Fitting a Minibinder to a DUF4174 Protein

A surface that mixes greasy and charged side chains poses two chemical problems at once. Its nonpolar groups need to be covered, while its polar groups need either a partner or continued access to water. The site considered here, on a DUF4174 domain-containing protein from Aureimonas endophytica, is such a surface, and the binder is a helical protein of 93 residues. All structures and binding effects that follow are computed rather than measured, and they may be mistaken.

The target sequence is: MLAALMLSTGGVSADPFGPLHWQKRLVVAFEGEPAGAVRRQEDLLPAAELRARDVVFVAVPRTGTTMVEGLGPINATSARRAYGIDPAAFTVLLIGKDGGVKRRSGSPIAAEALFSTIDAMPMRRQEMRKGS

The starting binder is: SAAGYFEAIRFLYELLKAIAAALARGRHEDAVQFAEAARPYEDRLEREAEDEESRRIVREIRRAMRRLAEDPDSVSAERVEELARRFQRQFIL

In silico complex, binder last:
Amino acid sequence: MLAALMLSTGGVSADPFGPLHWQKRLVVAFEGEPAGAVRRQEDLLPAAELRARDVVFVAVPRTGTTMVEGLGPINATSARRAYGIDPAAFTVLLIGKDGGVKRRSGSPIAAEALFSTIDAMPMRRQEMRKGS
Amino acid sequence: SAAGYFEAIRFLYELLKAIAAALARGRHEDAVQFAEAARPYEDRLEREAEDEESRRIVREIRRAMRRLAEDPDSVSAERVEELARRFQRQFIL
């Protein structure tokens, strides 16, 4: 019942990460100027720290397809359209487990800023209190 | 437990969106049913709220859902959408 209520028809574009809702948080980095910004964003975020917080990092090329763990192929142009991303410039999104964009930046986000944002949320604080 | 608290956050948010959609379509019986289904999640979150803002939004949701269950015309779809947005902002990432 509740899962069916989460499946709504989109007015503009379908959510490309819908199957990951309530399973994963996302950091989605879209290629654009300046060159290398996606690699820099990825290098700032240690994999173990992402896994600890159920975060999947997604690098979206200018065109074509990218493979997303737990989901499969995602079309770059469709993903940009879904979030209104300018293909000329680097953009990174922090997306919550509900699929909502919590933060959008035109430059790489520092690990401390990103992780502290996640760790401040009641949902995450409860996870940490249980001794994990 | 963390699983129970996580589920309460998820399910309350999903129910609020469903209630707003039902009200927008004139589906009052569905909206009332969903509002009543939300009660255990409201209870859990109010009981375990760690700060006053979290507690305040949950209390406000509880009051709106009780009014809705008594009279579906007393709470608008737009009001429920506002509550859902505030809840999402406060609890979910």

In the starting model, the binder's first helix lies against target Trp22, Met123, Gln126 and Lys130. Binder Glu50, in a loop, pairs with target Arg125 and Arg129, and the end of the fourth helix reaches target Trp22, Asp98, Lys102 and Met123. Each mutant is compared with the parent, meaning the best design so far.

The first mutant changes alanine 69 to leucine. The predicted verdict is an equivalent binder. This position, in the binder's third helix, makes no lasting contact with the target as either residue, so the added hydrocarbon apparently has nothing there to cover. The parent is retained.

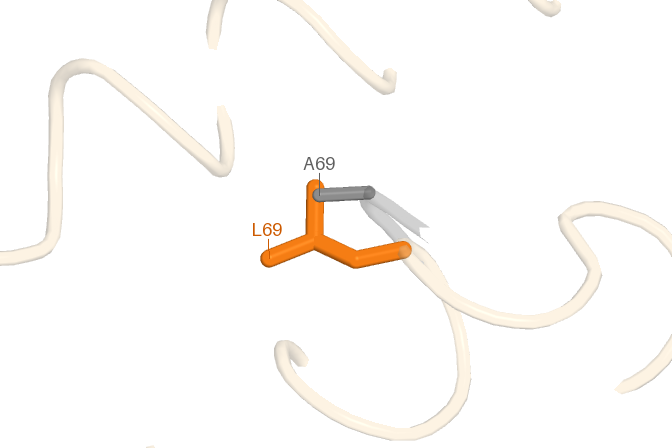
Alanine 69 to leucine, with no target residue near enough to draw; in the close-ups the old side chain is gray, the new one orange and target residues blue. These views use one predicted model apiece and draw its polar contacts as dashes; a bond that most other predictions lack is treated as absent in the text.

Change phenylalanine 11 to tyrosine, and the model gives no appreciable shift in binding. The phenylalanine, on the first helix, has no persistent partner, whereas the tyrosine rests against target Leu2. That added contact seems to be worth little, and the mutation is not kept.

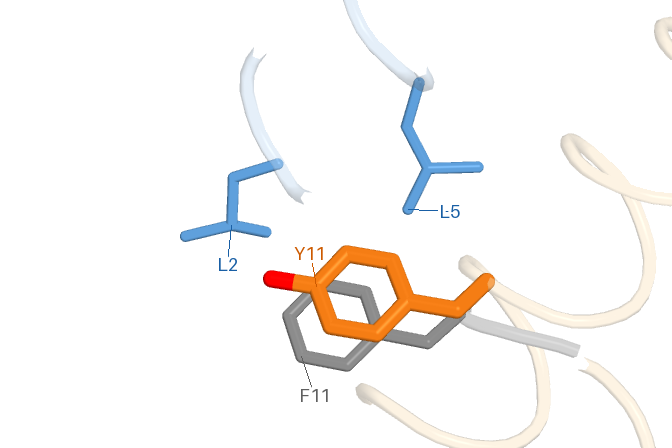
Phenylalanine 11 to tyrosine, with target Leu2 and Leu5.

A mutant combining phenylalanine 11 to lysine with glutamate 14 to asparagine is predicted to outperform the parent. Lys11 stays clear of the target, as the phenylalanine did. Asn14 gives up the glutamate's hydrogen bond to target Trp22 and only grazes that residue, Leu5 and Thr9.

The binder also settles into a different position. Its Tyr5 gains a hydrogen bond to target Gln126 and a contact with Lys130, and its Phe6 now reaches Gln126. In exchange, binder Glu50 loses target Arg125, Phe91 leaves Pro122, and Ile92 loses its backbone hydrogen bond to Lys102. The new seating may explain the gain, but neither mutation can be credited alone. Both are carried forward in the new parent.

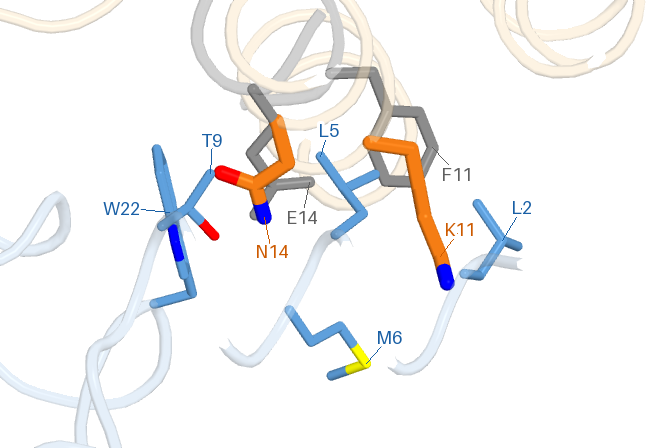
Phenylalanine 11 to lysine and glutamate 14 to asparagine, with target Leu2, Leu5, Met6, Thr9 and Trp22.

With isoleucine 92 changed to serine, the binder's predicted hold is far looser. In the parent, this isoleucine at the end of the fourth helix lies against target Trp22 and Asp98, while its backbone hydrogen bonds to the backbone of Met123. The mutant cannot be placed reliably on the target. Serine has the same backbone groups, so the likely loss is the branched hydrocarbon that covers the tryptophan and may steady the backbone pairing. The parent stands.

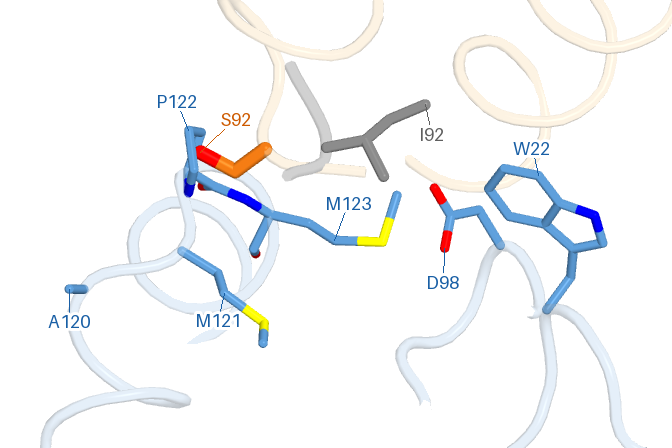
Isoleucine 92 to serine, overlaid on the parent's pose, with target Trp22, Asp98 and Ala120 through Met123.

For phenylalanine 6 to arginine together with tyrosine 13 to phenylalanine, the computed call is strongly unfavorable. The Phe6 ring spans target Met123, Gln126, Glu127 and Lys130, but arginine keeps only Glu127. Phe13 still meets target Trp22, as the tyrosine did. Elsewhere, binder Tyr5 loses its hydrogen bond to Gln126 and its contact with Lys130, and Phe91 loses a backbone hydrogen bond to Gln126. Replacing a broad ring with a flexible cation is the more likely cause, although the two mutations are not separated. Neither is kept.

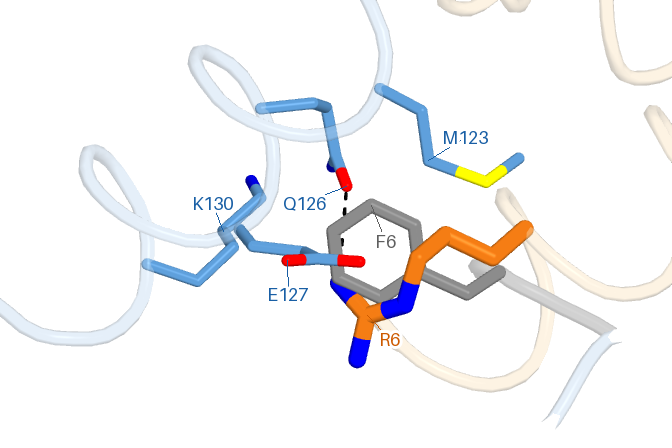
Phenylalanine 6 to arginine, with target Met123, Gln126, Glu127 and Lys130.

The next mutant changes isoleucine 92 to arginine, and the predicted verdict is a severely impaired binder. An arginine might in principle pair with target Asp98, but no dependable complex emerges to replace the isoleucine's contacts with Trp22, Asp98 and Met123. Since a small polar residue and a long charged one both fare badly, the position appears to need nonpolar bulk of a suitable shape. Isoleucine stays.

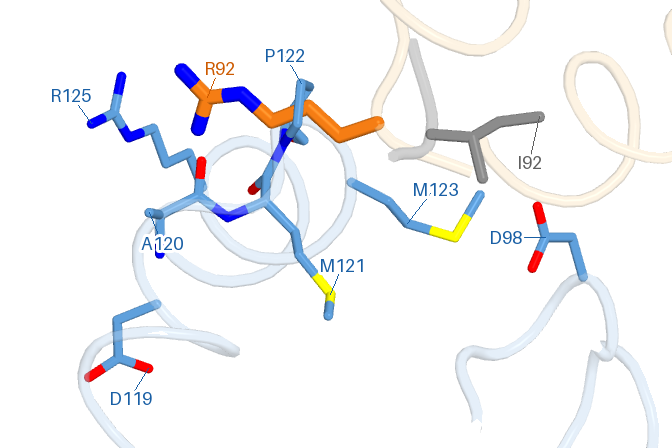
Isoleucine 92 to arginine, overlaid on the parent's pose, with target Asp98, Asp119 through Met123, and Arg125.

Change alanine 2 to glutamate, and the result is a predicted decline in binding. The alanine, at the start of the first helix, sits against target Lys130. The glutamate forms no salt bridge with that lysine, nor any other stable contact. The binder moves, and the backbone hydrogen bonds from its Phe91 to target Gln126 and from its Ile92 to Met123 disappear. A close fit to a small side chain seems to matter more here than opposite charge, and alanine is retained.

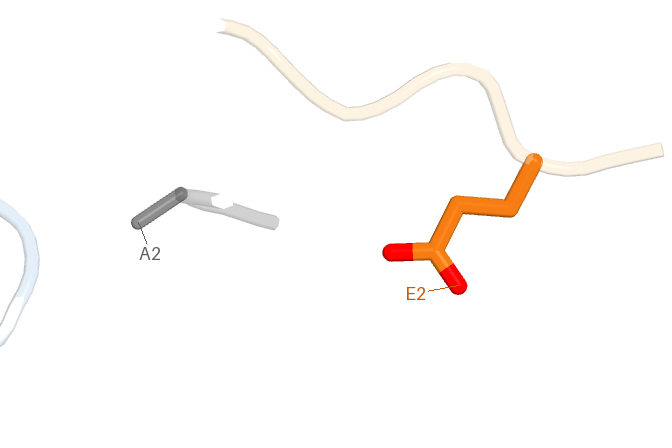
Alanine 2 to glutamate, with the parent overlaid on the mutant's pose and no target residue near enough to draw.

The mutant carrying tyrosine 5 to glutamine, asparagine 14 to tryptophan and glutamate 50 to tryptophan is predicted to fall far short of the parent. No trustworthy binding position is found. Glutamine could still donate a hydrogen bond, but it lacks the ring that Tyr5 lays against target Gln126 and Lys130. Tryptophan at 50 cannot reproduce the salt bridge to target Arg129, and at 14 it adds considerable bulk where asparagine only brushed the target. Any of these could contribute, and all are discarded.

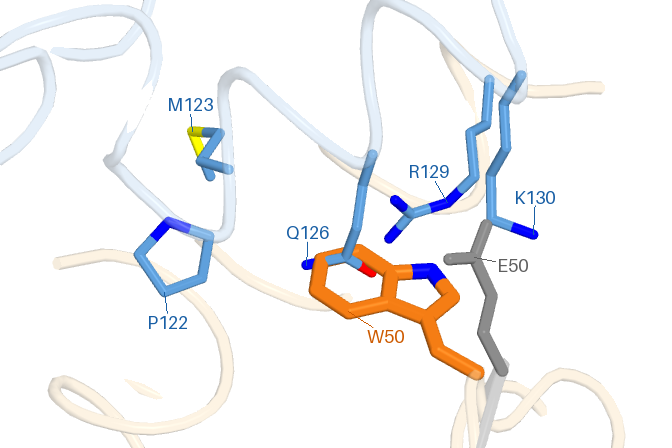
Glutamate 50 to tryptophan, overlaid on the parent's pose, with target Pro122, Met123, Gln126, Arg129 and Lys130.

When tyrosine 5 to aspartate is combined with asparagine 14 to tryptophan and isoleucine 92 to asparagine, the predicted hold is much looser. The model gives no convincing complex. Short polar side chains replace both the ring beside target Gln126 and Lys130 and the hydrocarbon beside Trp22. The earlier results at position 92 suggest that this mutation could be enough by itself, so little can be inferred about Asp5 or Trp14. The parent is unchanged.

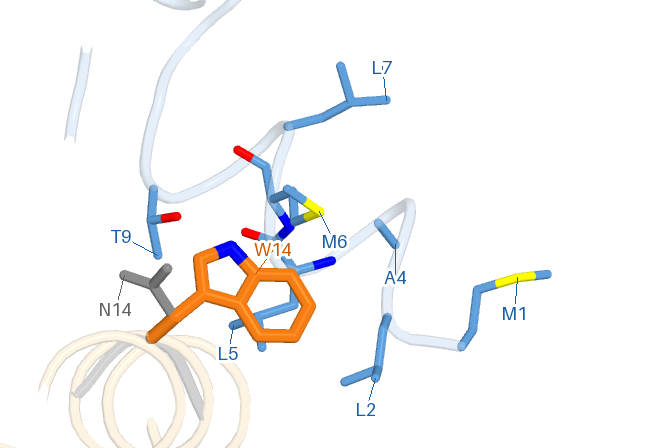
Asparagine 14 to tryptophan, overlaid on the parent's pose, with target Met1, Leu2, Ala4 through Leu7, and Thr9.

For arginine 10 to glutamine, the computed call is strongly favorable. Both side chains lie against target Trp22 from the first helix, and the only contact that changes is a lost one, between binder Glu50 and target Arg129, whose salt bridge nevertheless survives. The contacts therefore do not explain the gain. One possibility is that a shorter, neutral side chain covers the tryptophan at less cost in lost flexibility and hydration. This mutant becomes the parent.

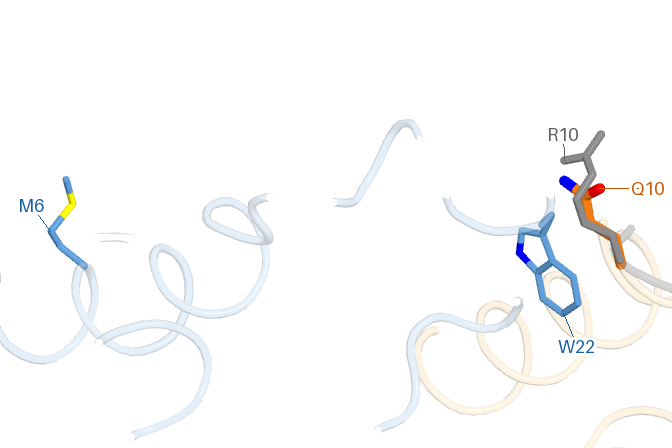
Arginine 10 to glutamine, with target Met6 and Trp22.

Another mutant changes phenylalanine 34 to tyrosine, and the predicted verdict is an equivalent binder. Neither ring engages the target from this position in the second helix, so the added hydroxyl presumably has little to offer the interface. Phenylalanine remains.

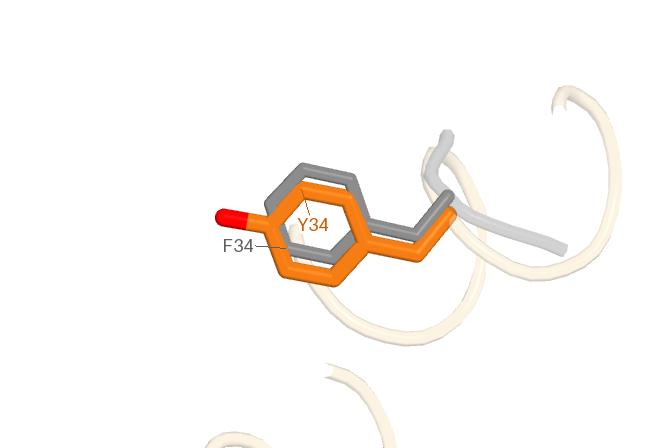
Phenylalanine 34 to tyrosine, with no target residue near enough to draw.

Introduce glutamine 10 to arginine, glutamine 33 to alanine and glutamine 90 to glutamate, and predicted binding declines. Arg10 meets target Trp22 as the glutamine did, position 33 stays away from the target, and position 90 skims Pro122 in either form. A hydrogen bond to target Gln126 is gained by binder Glu50 and lost by Tyr5. The decline agrees with the preference just seen for glutamine at 10, though the other mutations may share in it. None is kept.

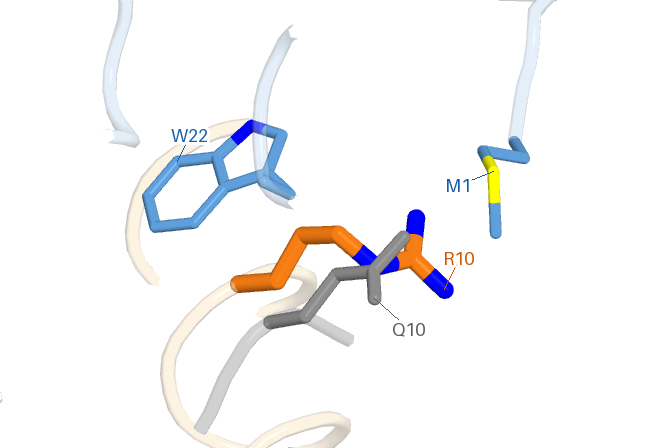
Glutamine 10 to arginine, with target Met1 and Trp22.

The mutant with tyrosine 5 to tryptophan and phenylalanine 6 to methionine is predicted to underperform the parent by a wide margin. Trp5 preserves the hydrogen bond and contact with target Gln126 but misses Lys130. Met6 touches only Met123, giving up Gln126, Glu127 and Lys130. Both replacements are largely nonpolar, which suggests that greasiness is not sufficient and that the original rings cover this target helix through their shape. Which mutation costs more is unresolved, and the parent keeps both rings.

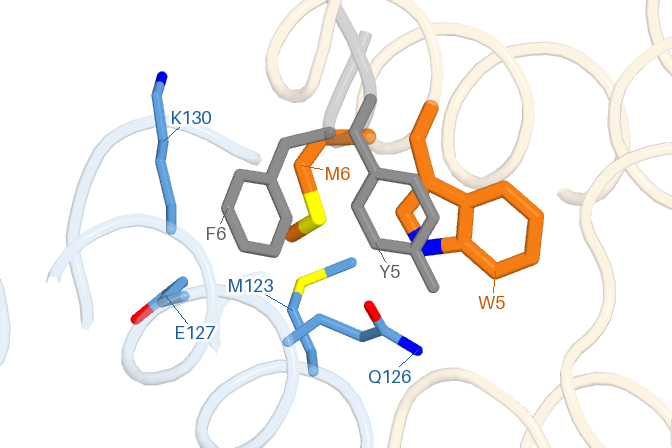
Tyrosine 5 to tryptophan and phenylalanine 6 to methionine, with target Met123, Gln126, Glu127 and Lys130.

With glutamate 50 to threonine and glutamine 90 to threonine, the predicted hold is far looser. The mutant finds no well-defined place on the target. In the parent, Glu50 lies against target Gln126 and forms a salt bridge with Arg129, which a short, uncharged threonine cannot do. Gln90 has only a glancing contact with target Pro122, so the lost charge pair is the more obvious suspect, although threonine could also disturb the fourth helix. Both mutations are dropped.

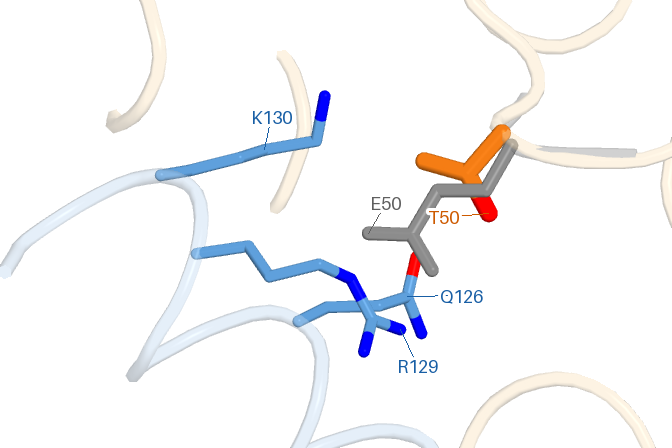
Glutamate 50 to threonine, overlaid on the parent's pose, with target Gln126, Arg129 and Lys130.

For isoleucine 9 to valine, asparagine 14 to glutamate and glutamate 70 to lysine together, the computed call is favorable. Valine keeps the nonpolar contact with target Met123 using one carbon fewer. Glu14 restores the hydrogen bond to target Trp22, which asparagine only grazed, and position 70 in the third helix remains out of contact. Binder Tyr5 loses its hydrogen bond to target Gln126, so that bond appears dispensable. The restored bond is a plausible source of the gain, but it is not isolated, and an earlier mutant improved while losing it. All three mutations are carried forward.

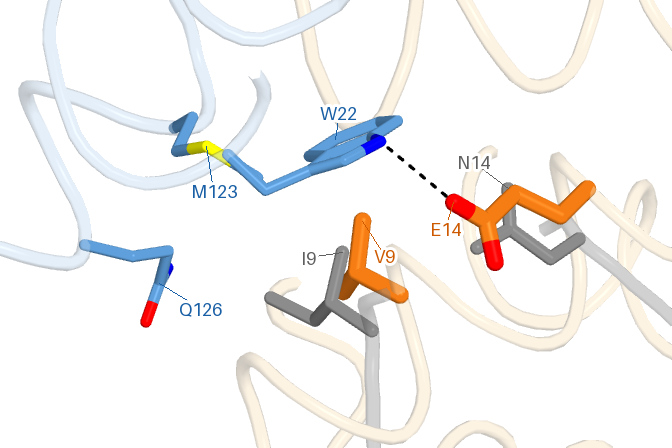
Isoleucine 9 to valine and asparagine 14 to glutamate, with target Trp22, Met123 and Gln126.

A further mutant combines phenylalanine 6 to lysine, tyrosine 13 to serine and glutamate 48 to glutamine. The predicted verdict is a severely impaired binder, with no credible bound arrangement. The mutations remove the ring spanning target Met123 through Lys130, the ring beside Trp22, and the charge in the second helix that pairs with Lys130. Lysine at 6 would also bring like charge near Lys130. The damage cannot be apportioned, and the parent stands.

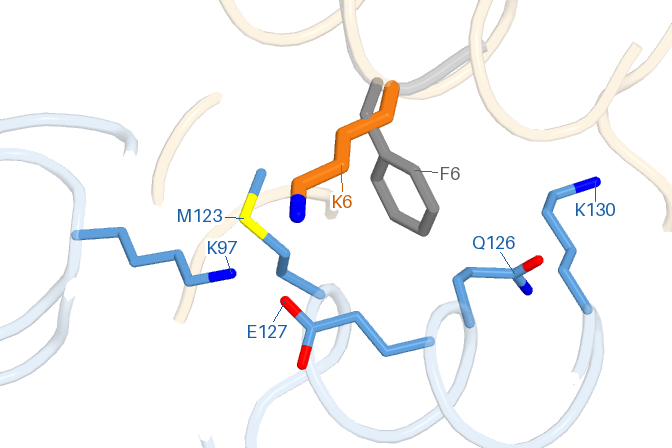
Phenylalanine 6 to lysine, overlaid on the parent's pose, with target Lys97, Met123, Gln126, Glu127 and Lys130.

The best design overall differs from the start by Val9, Gln10, Lys11 and Lys70, with position 14 back at glutamate. It is predicted to bind far better than the starting binder, and its interface is modelled with confidence.

Its sequence is: SAAGYFEAVQKLYELLKAIAAALARGRHEDAVQFAEAARPYEDRLEREAEDEESRRIVREIRRAMRRLAKDPDSVSAERVEELARRFQRQFIL

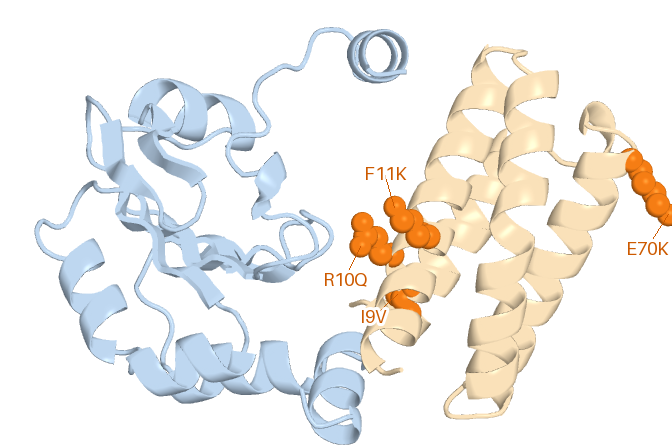
The final complex, with the target pale blue, the binder pale orange and the side chains that differ from the start as orange spheres.

The predictions favor a binder that covers two patches of this target. At target Trp22, they favor branched hydrocarbon at binder position 92, whose backbone also pairs with Met123, and neutral glutamine over arginine at 10. An aromatic ring at 13 and a hydrogen-bonding glutamate at 14 complete that patch, though neither is tested alone. Along the target helix from Met123 to Lys130, they favor a small alanine at 2, tyrosine at 5, phenylalanine at 6 and a branched nonpolar residue such as valine at 9. Around these patches, binder Glu48 and Glu50 pair with target Lys130 and Arg129, and Gln88 hydrogen bonds to Asp98.

The clearest changes to avoid, on these predictions, are polar or charged residues at 92 and glutamate at 2. Replacing the rings at 5 and 6 or removing the charges at 48 and 50 also looks costly, although that evidence comes from combined mutations. Nearby opposite charge is no guarantee of a gain, and the single mutations away from the interface, at 34 and 69, make little predicted difference.